Side-chain substitutions in a minibinder against ribosomal protein bS16

The surface that this binder covers runs from a helix bearing leucines and basic side chains, across strands that expose tyrosines, to a lysine-rich loop. It belongs to bS16, a protein of the small ribosomal subunit, here from Actinomycetota. The minibinder has 66 residues and meets it with two helices.

Target sequence: MAVRLRLTRVGKKKQPTYRIVAADQRSPRDGRFIEIIGTYNPRAEPSAIKVNNTAAVKWLSQGAQPSERVRKLLELSGAWAAHTTGADAPEVFQVPEPEAAPEPTSEPVSAVASGSDA

Starting binder sequence: NIFRRIFRRLLRADLHVQIEFDYEIDELEERGEYREAERKRREKEEVQRIFDRLFEILEEFYRASQ

A model of the two together, with the target as the first chain:
């Protein structure tokens, strides 16, 4: 069974939103799906994107194939890098982001080039 | 960093454009204008290819900047 990660349209003709879903490759483009792993809400201000990185990496590790747009979303969320290089990614990625953490984490990411100064 | 910010904005534009196309296609099909809906669908595909090319160019600049 081949699983695809793709965007599917949700809602009625006047109010489409999108979900990022894991679905069987045989399913129609807007048909049945196995799991929702994210959403895009263009009606939010600013437009909202939410990605469950933990679920995305799980499906990628099982061989799921993302569509080109989903891959770009996963690059944005950090899930793609986590899958391909082992980099850290937040459990859930969200835009707009919750505002700045009070301090940087001590994670190995290069975001703290001065991490030795903590 | 600047590349990640540009990438996010480009992706949002791509998604917004697709949503606009989907609205229009939906409306045409609801009115029974299936030939026009198919024309619009092909136009959507052309625009998708343009965004894909833009993403390729952005990735090339990112790689060159490392």
């Amino acid at each position: 069974m081949a699983v695809r990660l793709r965007l599917t349209r949700v809602g009625k003709k006047k109010q489409p939103t999108y979900r990022i879903v894991a679905a069987d490759q045989r399913s129609p483009r807007d048909g049945r799906f196995i799991e929702i792993i994210g959403t895009y809400n263009p009606r939010a201000e600013p437009s909202a994107i939410k990605v469950n990185n933990t679920a995305a990496v799980k499906w990628l590790s099982q061989g799921a194939q993302p569509s080109e747009r989903v891959r770009k979303l996963l690059e944005l969320s950090g899930a793609w890098a986590a899958h391909t290089t082992g980099a850290d990614a937040p459990e859930v990625f969200q835009v707009p982001e919750p505002e700045a953490a009070p301090e940087p984490t001590s994670e190995p990411v290069s975001a703290v080039a001065s991490g030795s100064d903590a | 960093n600047i590349f990640r910010r540009i990438f996010r904005r480009l992706l949002r534009a791509d998604l917004h454009v697709q949503i606009e196309f989907d609205y229009e296609i939906d409306e045409l099909e609801e009115r029974g204008e299936y030939r026009e809906a198919e024309r619009k669908r092909r136009e959507k595909e052309e625009v998708q290819r343009i965004f894909d090319r833009l993403f390729e160019i952005l990735e090339e600049f990112y790689r060159a900047s490392q």

Every structure and every effect on binding described here comes from computation rather than experiment. Each mutant is made from, and compared with, the best design so far, called the current lead.

Changing binder His16 to Asp, in the first helix, likely strengthens predicted engagement with the target. The histidine has no persistent partner, whereas the shorter aspartate hydrogen-bonds to target Tyr40, and binder Asp22 also settles against target Arg9. A compact polar side chain may fit here better than a ring. This mutant becomes the current lead.

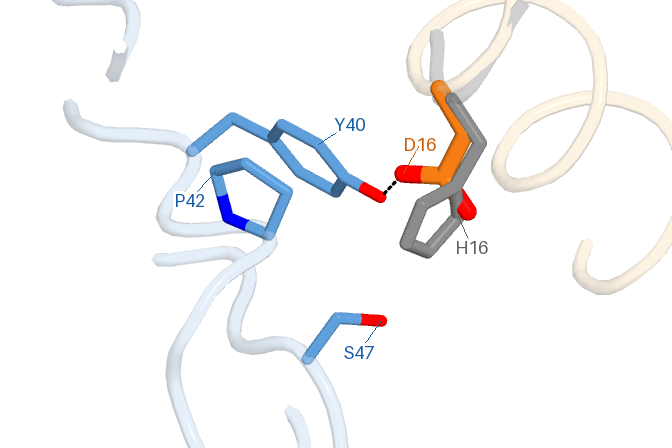
His16 to Asp, with the old side chain in gray, the new one in orange, and target Tyr40, Pro42 and Ser47 in blue. Only one of the repeated predictions is pictured each time, with dashes for its possible hydrogen bonds; the text follows the consensus of the predictions, so the two can differ.

Introducing Arg12 to Phe into the binder's first helix lowers its predicted affinity. Arginine lies against target Ser47 and hydrogen-bonds to it, while the phenyl ring touches target Ile49 and Leu76 instead. These hydrophobic contacts apparently do not repay the loss at the serine, and Arg12 stays.

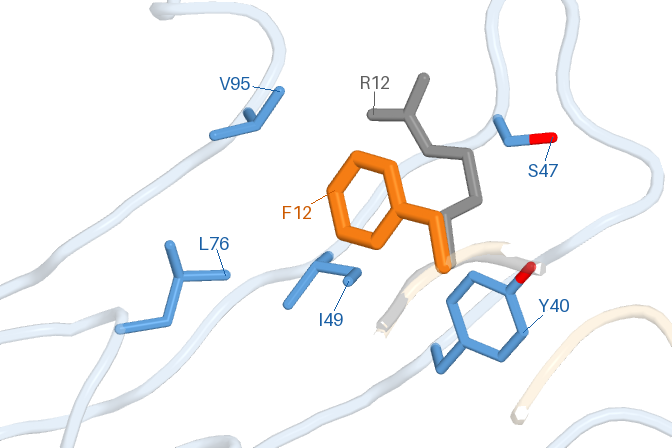
Arg12 to Phe, with target Ser47, Ile49 and Leu76.

Judged against the current lead, Lys44 to Glu in the binder's second helix confers greatly diminished binding in the model. The lysine sits near target Arg29, so reversing its charge might be expected to help, yet the mutant cannot be placed reliably on the target. The contacts do not explain this result, and the substitution is dropped.

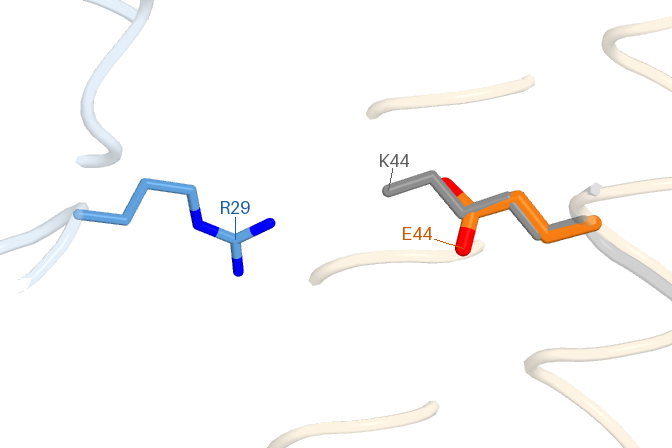
Lys44 to Glu, laid onto the earlier design's pose, with target Arg29.

Per the model, binder Gln18 to Lys probably impairs recognition severely. The glutamine, on the first helix, rests against target Arg69. Lysine could bring two positive charges together, but the mutant's placement is too uncertain to confirm that. The current lead is unchanged.

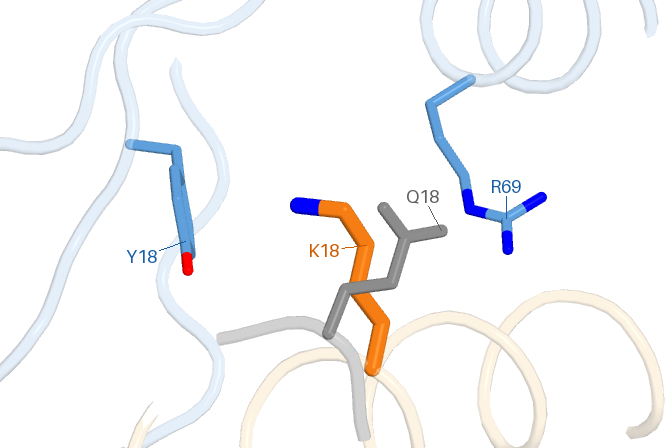
Gln18 to Lys, with target Tyr18 and Arg69.

With binder Ile19 changed to Tyr, predicted engagement likely intensifies. From the first helix, isoleucine touches target Pro16, Tyr18 and Pro42. Tyrosine keeps both prolines and exchanges target Tyr18 for Arg43. Aromatic rings stack well on prolines and arginines, which may account for the gain. Nearby, the backbones of binder Leu15 and Asp16 gain hydrogen bonds to target Tyr40, and Asp16 also bonds to target Ser47. Tyr19 is carried forward.

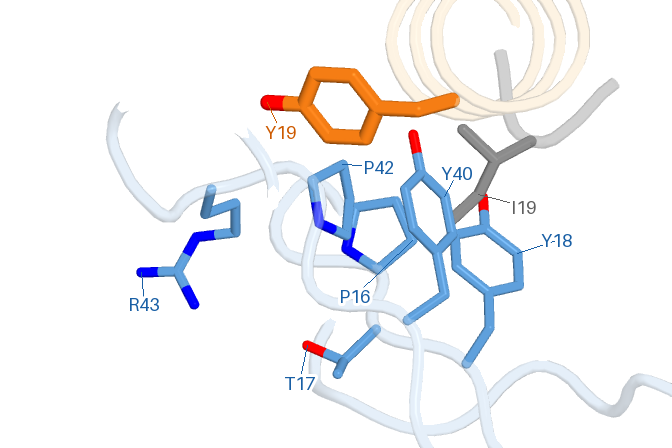
Ile19 to Tyr, with target Pro16, Tyr18, Pro42 and Arg43.

Introducing Phe55 to Gln into the binder's second helix lowers its computed affinity. Both side chains lie against target Lys72, but a flat, nonpolar ring plausibly covers the lysine's hydrocarbon stem better than an amide does. Phe55 is retained.

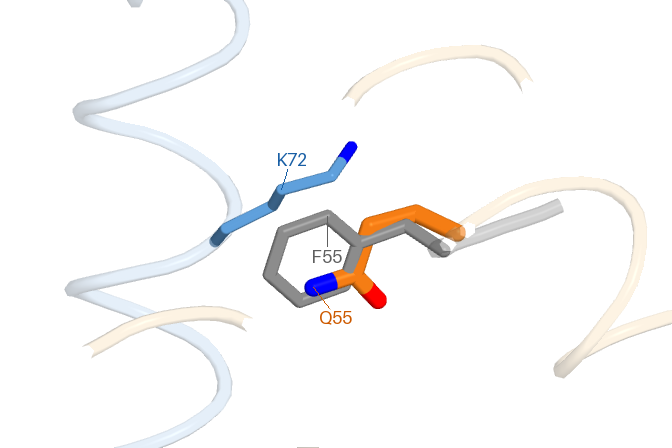
Phe55 to Gln, with target Lys72.

Relative to the current lead, binder Asp16 to Asn confers improved predicted binding. Aspartate hydrogen-bonds to target Tyr40 and Ser47, whereas asparagine only grazes Tyr40. Binder Leu15 also loses its backbone bond to that tyrosine, while binder Gln18 gains contact with target Tyr18. These changes do not readily explain the improvement, though they suggest that position 16 needs no charge. Asn16 joins Tyr19 in the current lead.

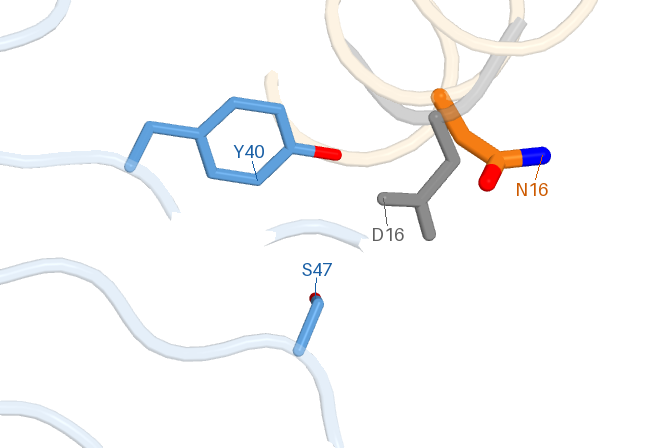
Asp16 to Asn, with target Tyr40 and Ser47.

In the model, binder Asp26 to Trp probably causes a large loss of recognition. This first-helix aspartate forms a salt bridge with target Arg9 and nestles against target Lys14, hydrogen-bonding to its backbone. Tryptophan lies along target Lys13 and Lys14 but makes neither polar interaction, and its extra surface seems a poor exchange. It is not kept.

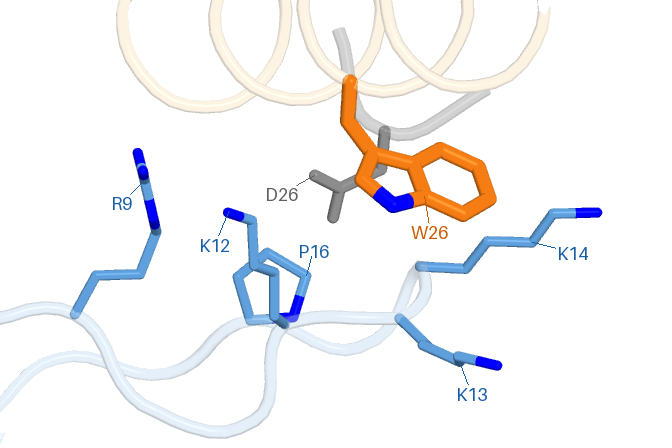
Asp26 to Trp, with target Arg9, Lys13 and Lys14.

When binder Asp26 is changed to Ala, predicted engagement likely fades sharply. The methyl group makes no lasting contact, leaving target Arg9 and the Lys14 backbone without their carboxylate partner. Since a small replacement also fares badly, bulk alone is unlikely to explain the tryptophan result. Asp26 stays.

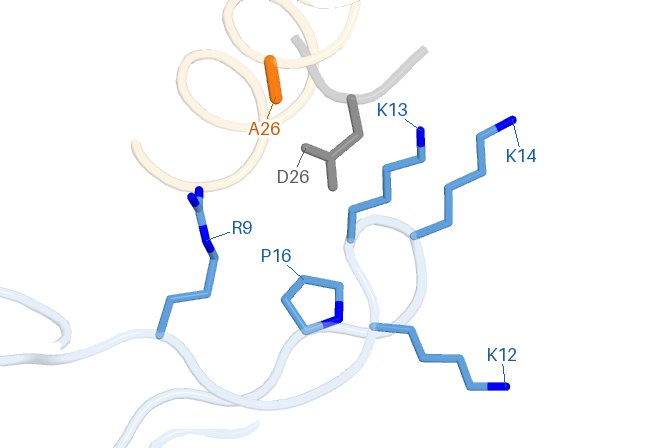
Asp26 to Ala, with target Arg9 and Lys14.

Introducing Asp26 to Glu into the binder greatly lowers its expected affinity. Glutamate preserves the salt bridge to target Arg9 but loses the hold on target Lys14. The binder shifts, and its Tyr19 leaves target Arg43. Charge alone therefore seems insufficient: an extra methylene probably misplaces the carboxylate for the loop backbone. The current lead stands.

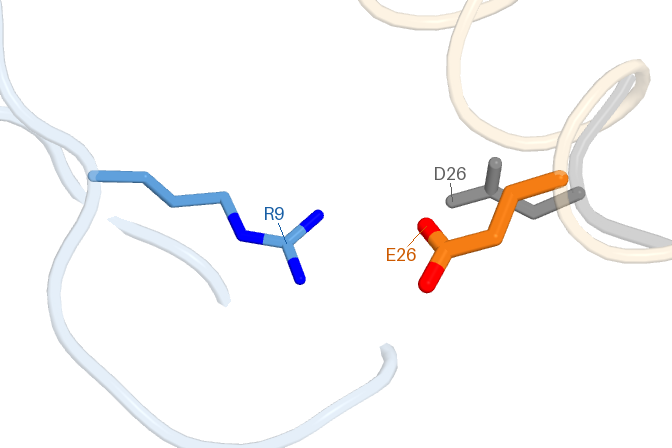
Asp26 to Glu, with the old binder laid onto the new pose beside target Arg9.

Judged against the current lead, binder Gln48 to Met confers essentially no change in predicted binding. On the second helix, glutamine touches target Arg69 and bonds to it through the binder backbone, while methionine only brushes it. That interaction appears to contribute little, and the substitution is not adopted.

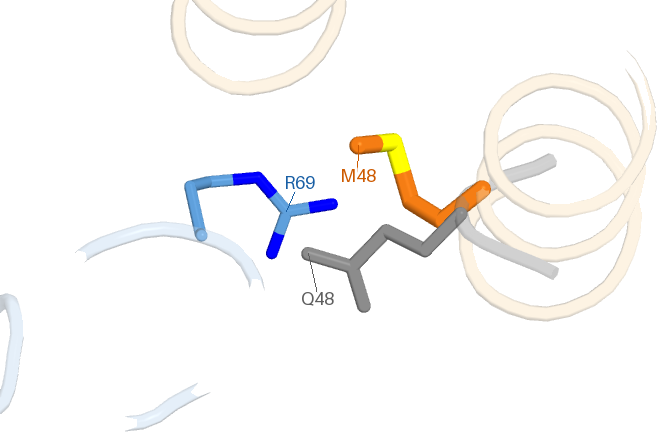
Gln48 to Met, with target Arg69.

Per the model, binder Arg12 to Trp probably enhances recognition. Arginine's hydrogen bonds to target Ser47 give way to an indole spread over target Ser47, Ala48, Ile49 and Val95, and binder Leu15 regains its backbone bond to target Tyr40. Phenylalanine, tried in an earlier lead, lost touch with the serine. The larger ring keeps it while covering the adjacent nonpolar patch, suggesting that reach and shape matter more than aromatic character alone. Trp12 enters the current lead.

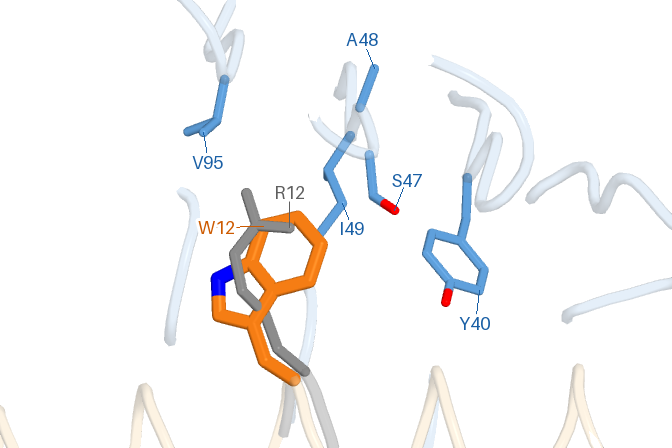
Arg12 to Trp, with target Ser47, Ala48, Ile49 and Val95.

With binder Gln18 changed to Lys in this background, predicted engagement likely remains steady. Glutamine touches target Tyr18 and Arg69 and hydrogen-bonds to the arginine. Lysine loses that bond and brings a like charge close, but touches both residues and reaches target Leu7, perhaps in compensation. The same substitution was very damaging before binder positions 12, 16 and 19 changed, although none can be singled out as the source of the tolerance. Gln18 is kept.

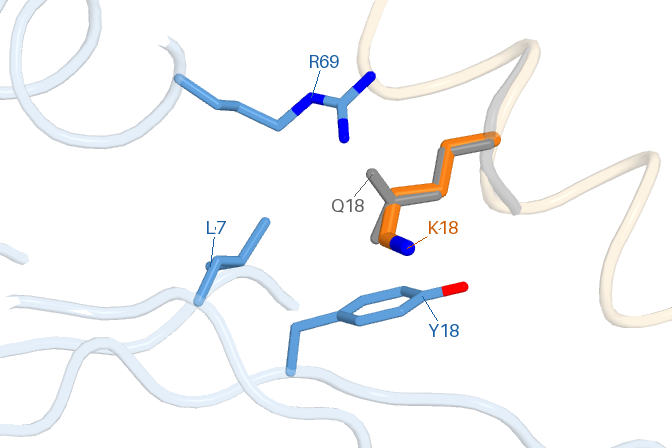
Gln18 to Lys, with target Leu7, Tyr18 and Arg69.

Introducing Tyr19 to Leu into the binder sharply lowers its modelled affinity. Leucine touches target Tyr18 in place of Pro16, Pro42 and Arg43, and the backbone bonds from binder Leu15 and Asn16 to target Tyr40 disappear. Taken with the isoleucine comparison, this suggests that a branched aliphatic group spans the two target loops less well than tyrosine. Tyr19 remains.

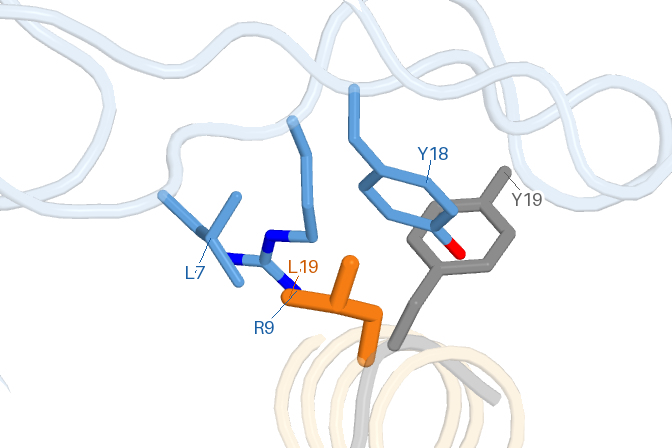
Tyr19 to Leu, with the old binder laid onto the new pose beside target Leu7, Arg9 and Tyr18.

Compared with the current lead, which now carries Trp12, binder Asp26 to Glu confers much weaker predicted binding. This time glutamate holds neither target Arg9 nor Lys14, and as the binder shifts, its Trp12 loses target Val95. The improvement at position 12 apparently does not relax the need for the shorter acid, which is retained.

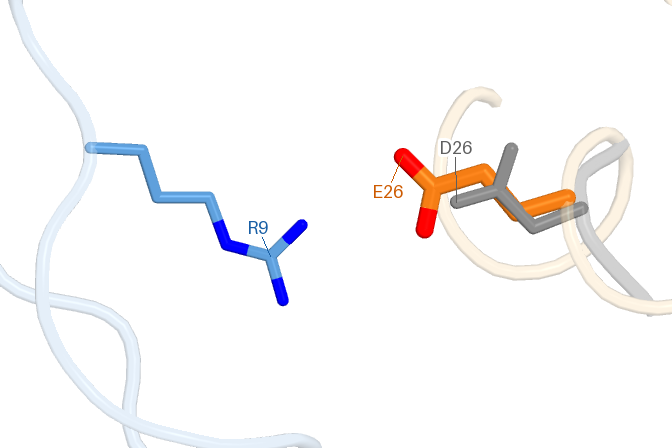
Asp26 to Glu and target Arg9, with the old binder laid onto the new pose.

According to the model, binder Asp14 to Leu probably impairs recognition severely. The substitution removes a salt bridge from the first helix to target Arg69, and no dependable bound arrangement emerges. A reasonable inference is that the arginine needs a countercharge, which leucine cannot supply. Asp14 stays.

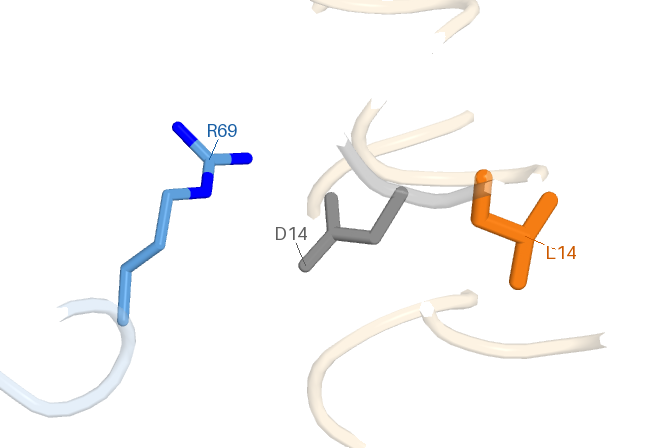
Asp14 to Leu, laid onto the earlier design's pose, with target Arg69.

When binder Phe55 is changed to Gln in the current lead, predicted engagement likely falls steeply. Glutamine leaves target Lys72 and hydrogen-bonds to target Glu75. The binder moves, breaking the salt bridge from its Asp14 to target Arg69 and separating its Phe7 from target Lys72. The penalty exceeds that in the earlier background, and both results are consistent with the ring helping to seat the binder on the target helix. Phe55 is kept.

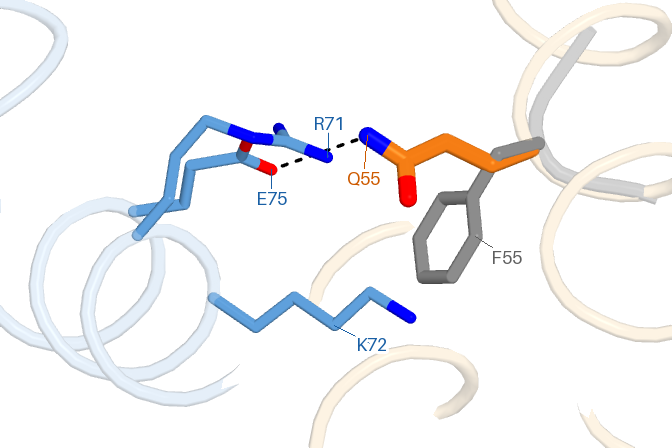
Phe55 to Gln, with the old binder laid onto the new pose beside target Arg71, Lys72 and Glu75.

Introducing Gln48 to Met into the Trp12-bearing binder keeps its predicted affinity about the same. Either side chain only skims target Arg69, and the loss of the hydrogen bond from binder Gln18 to that arginine has no evident cost. Position 48 again appears peripheral, and the current lead stands.

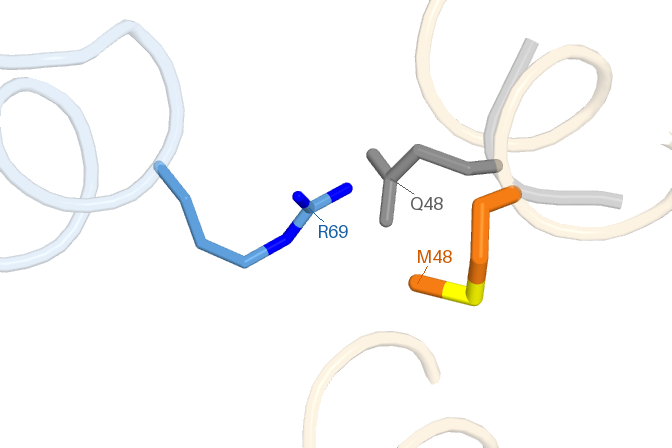
Gln48 to Met, shown beside target Arg69.

The best design of the series combines Arg12 to Trp, His16 to Asn (by way of Asp) and Ile19 to Tyr. Its predicted binding is far better than that of the starting binder, and its interface is modelled with confidence.

Final binder sequence: NIFRRIFRRLLWADLNVQYEFDYEIDELEERGEYREAERKRREKEEVQRIFDRLFEILEEFYRASQ

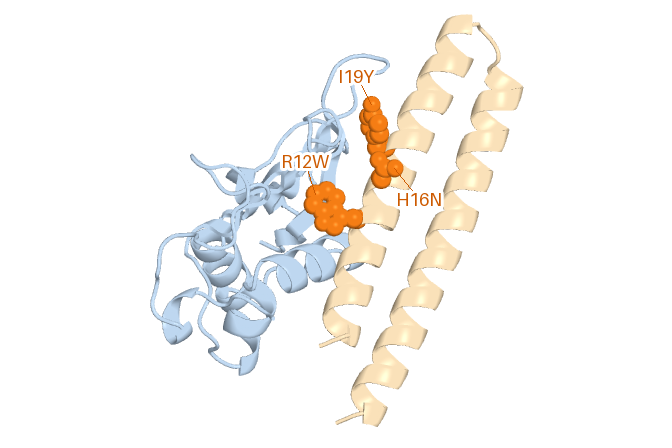
The whole final complex, with the target in pale blue, the binder in pale orange and the side chains that differ from the start as orange spheres.

The predictions favor a binder whose first helix carries most of the interface. Binder Phe7 and Leu11 cover the target helix around Lys72, supported from the second helix by Phe55, and binder Leu15 lies against target Tyr40 and Arg69. Position 12 does best with a broad indole over the target patch formed by Ser47, Ala48, Ile49 and Val95. Position 19 prefers a tyrosine reaching from target Pro16 to Pro42 and Arg43, and position 16 a compact, neutral amide beside target Tyr40.

The predictions also favor two well-placed acids on the binder: Asp14 opposite target Arg69, and Asp26 between target Arg9 and the Lys14 backbone, where even glutamate is a poor substitute. They argue against replacing either acid, and against phenylalanine at binder position 12, leucine at 19, glutamine at 55 and, for unclear reasons, glutamate at 44. Position 48 accepts glutamine or methionine, while glutamine is the safer choice at 18, where tolerance of lysine depends on the rest of the binder.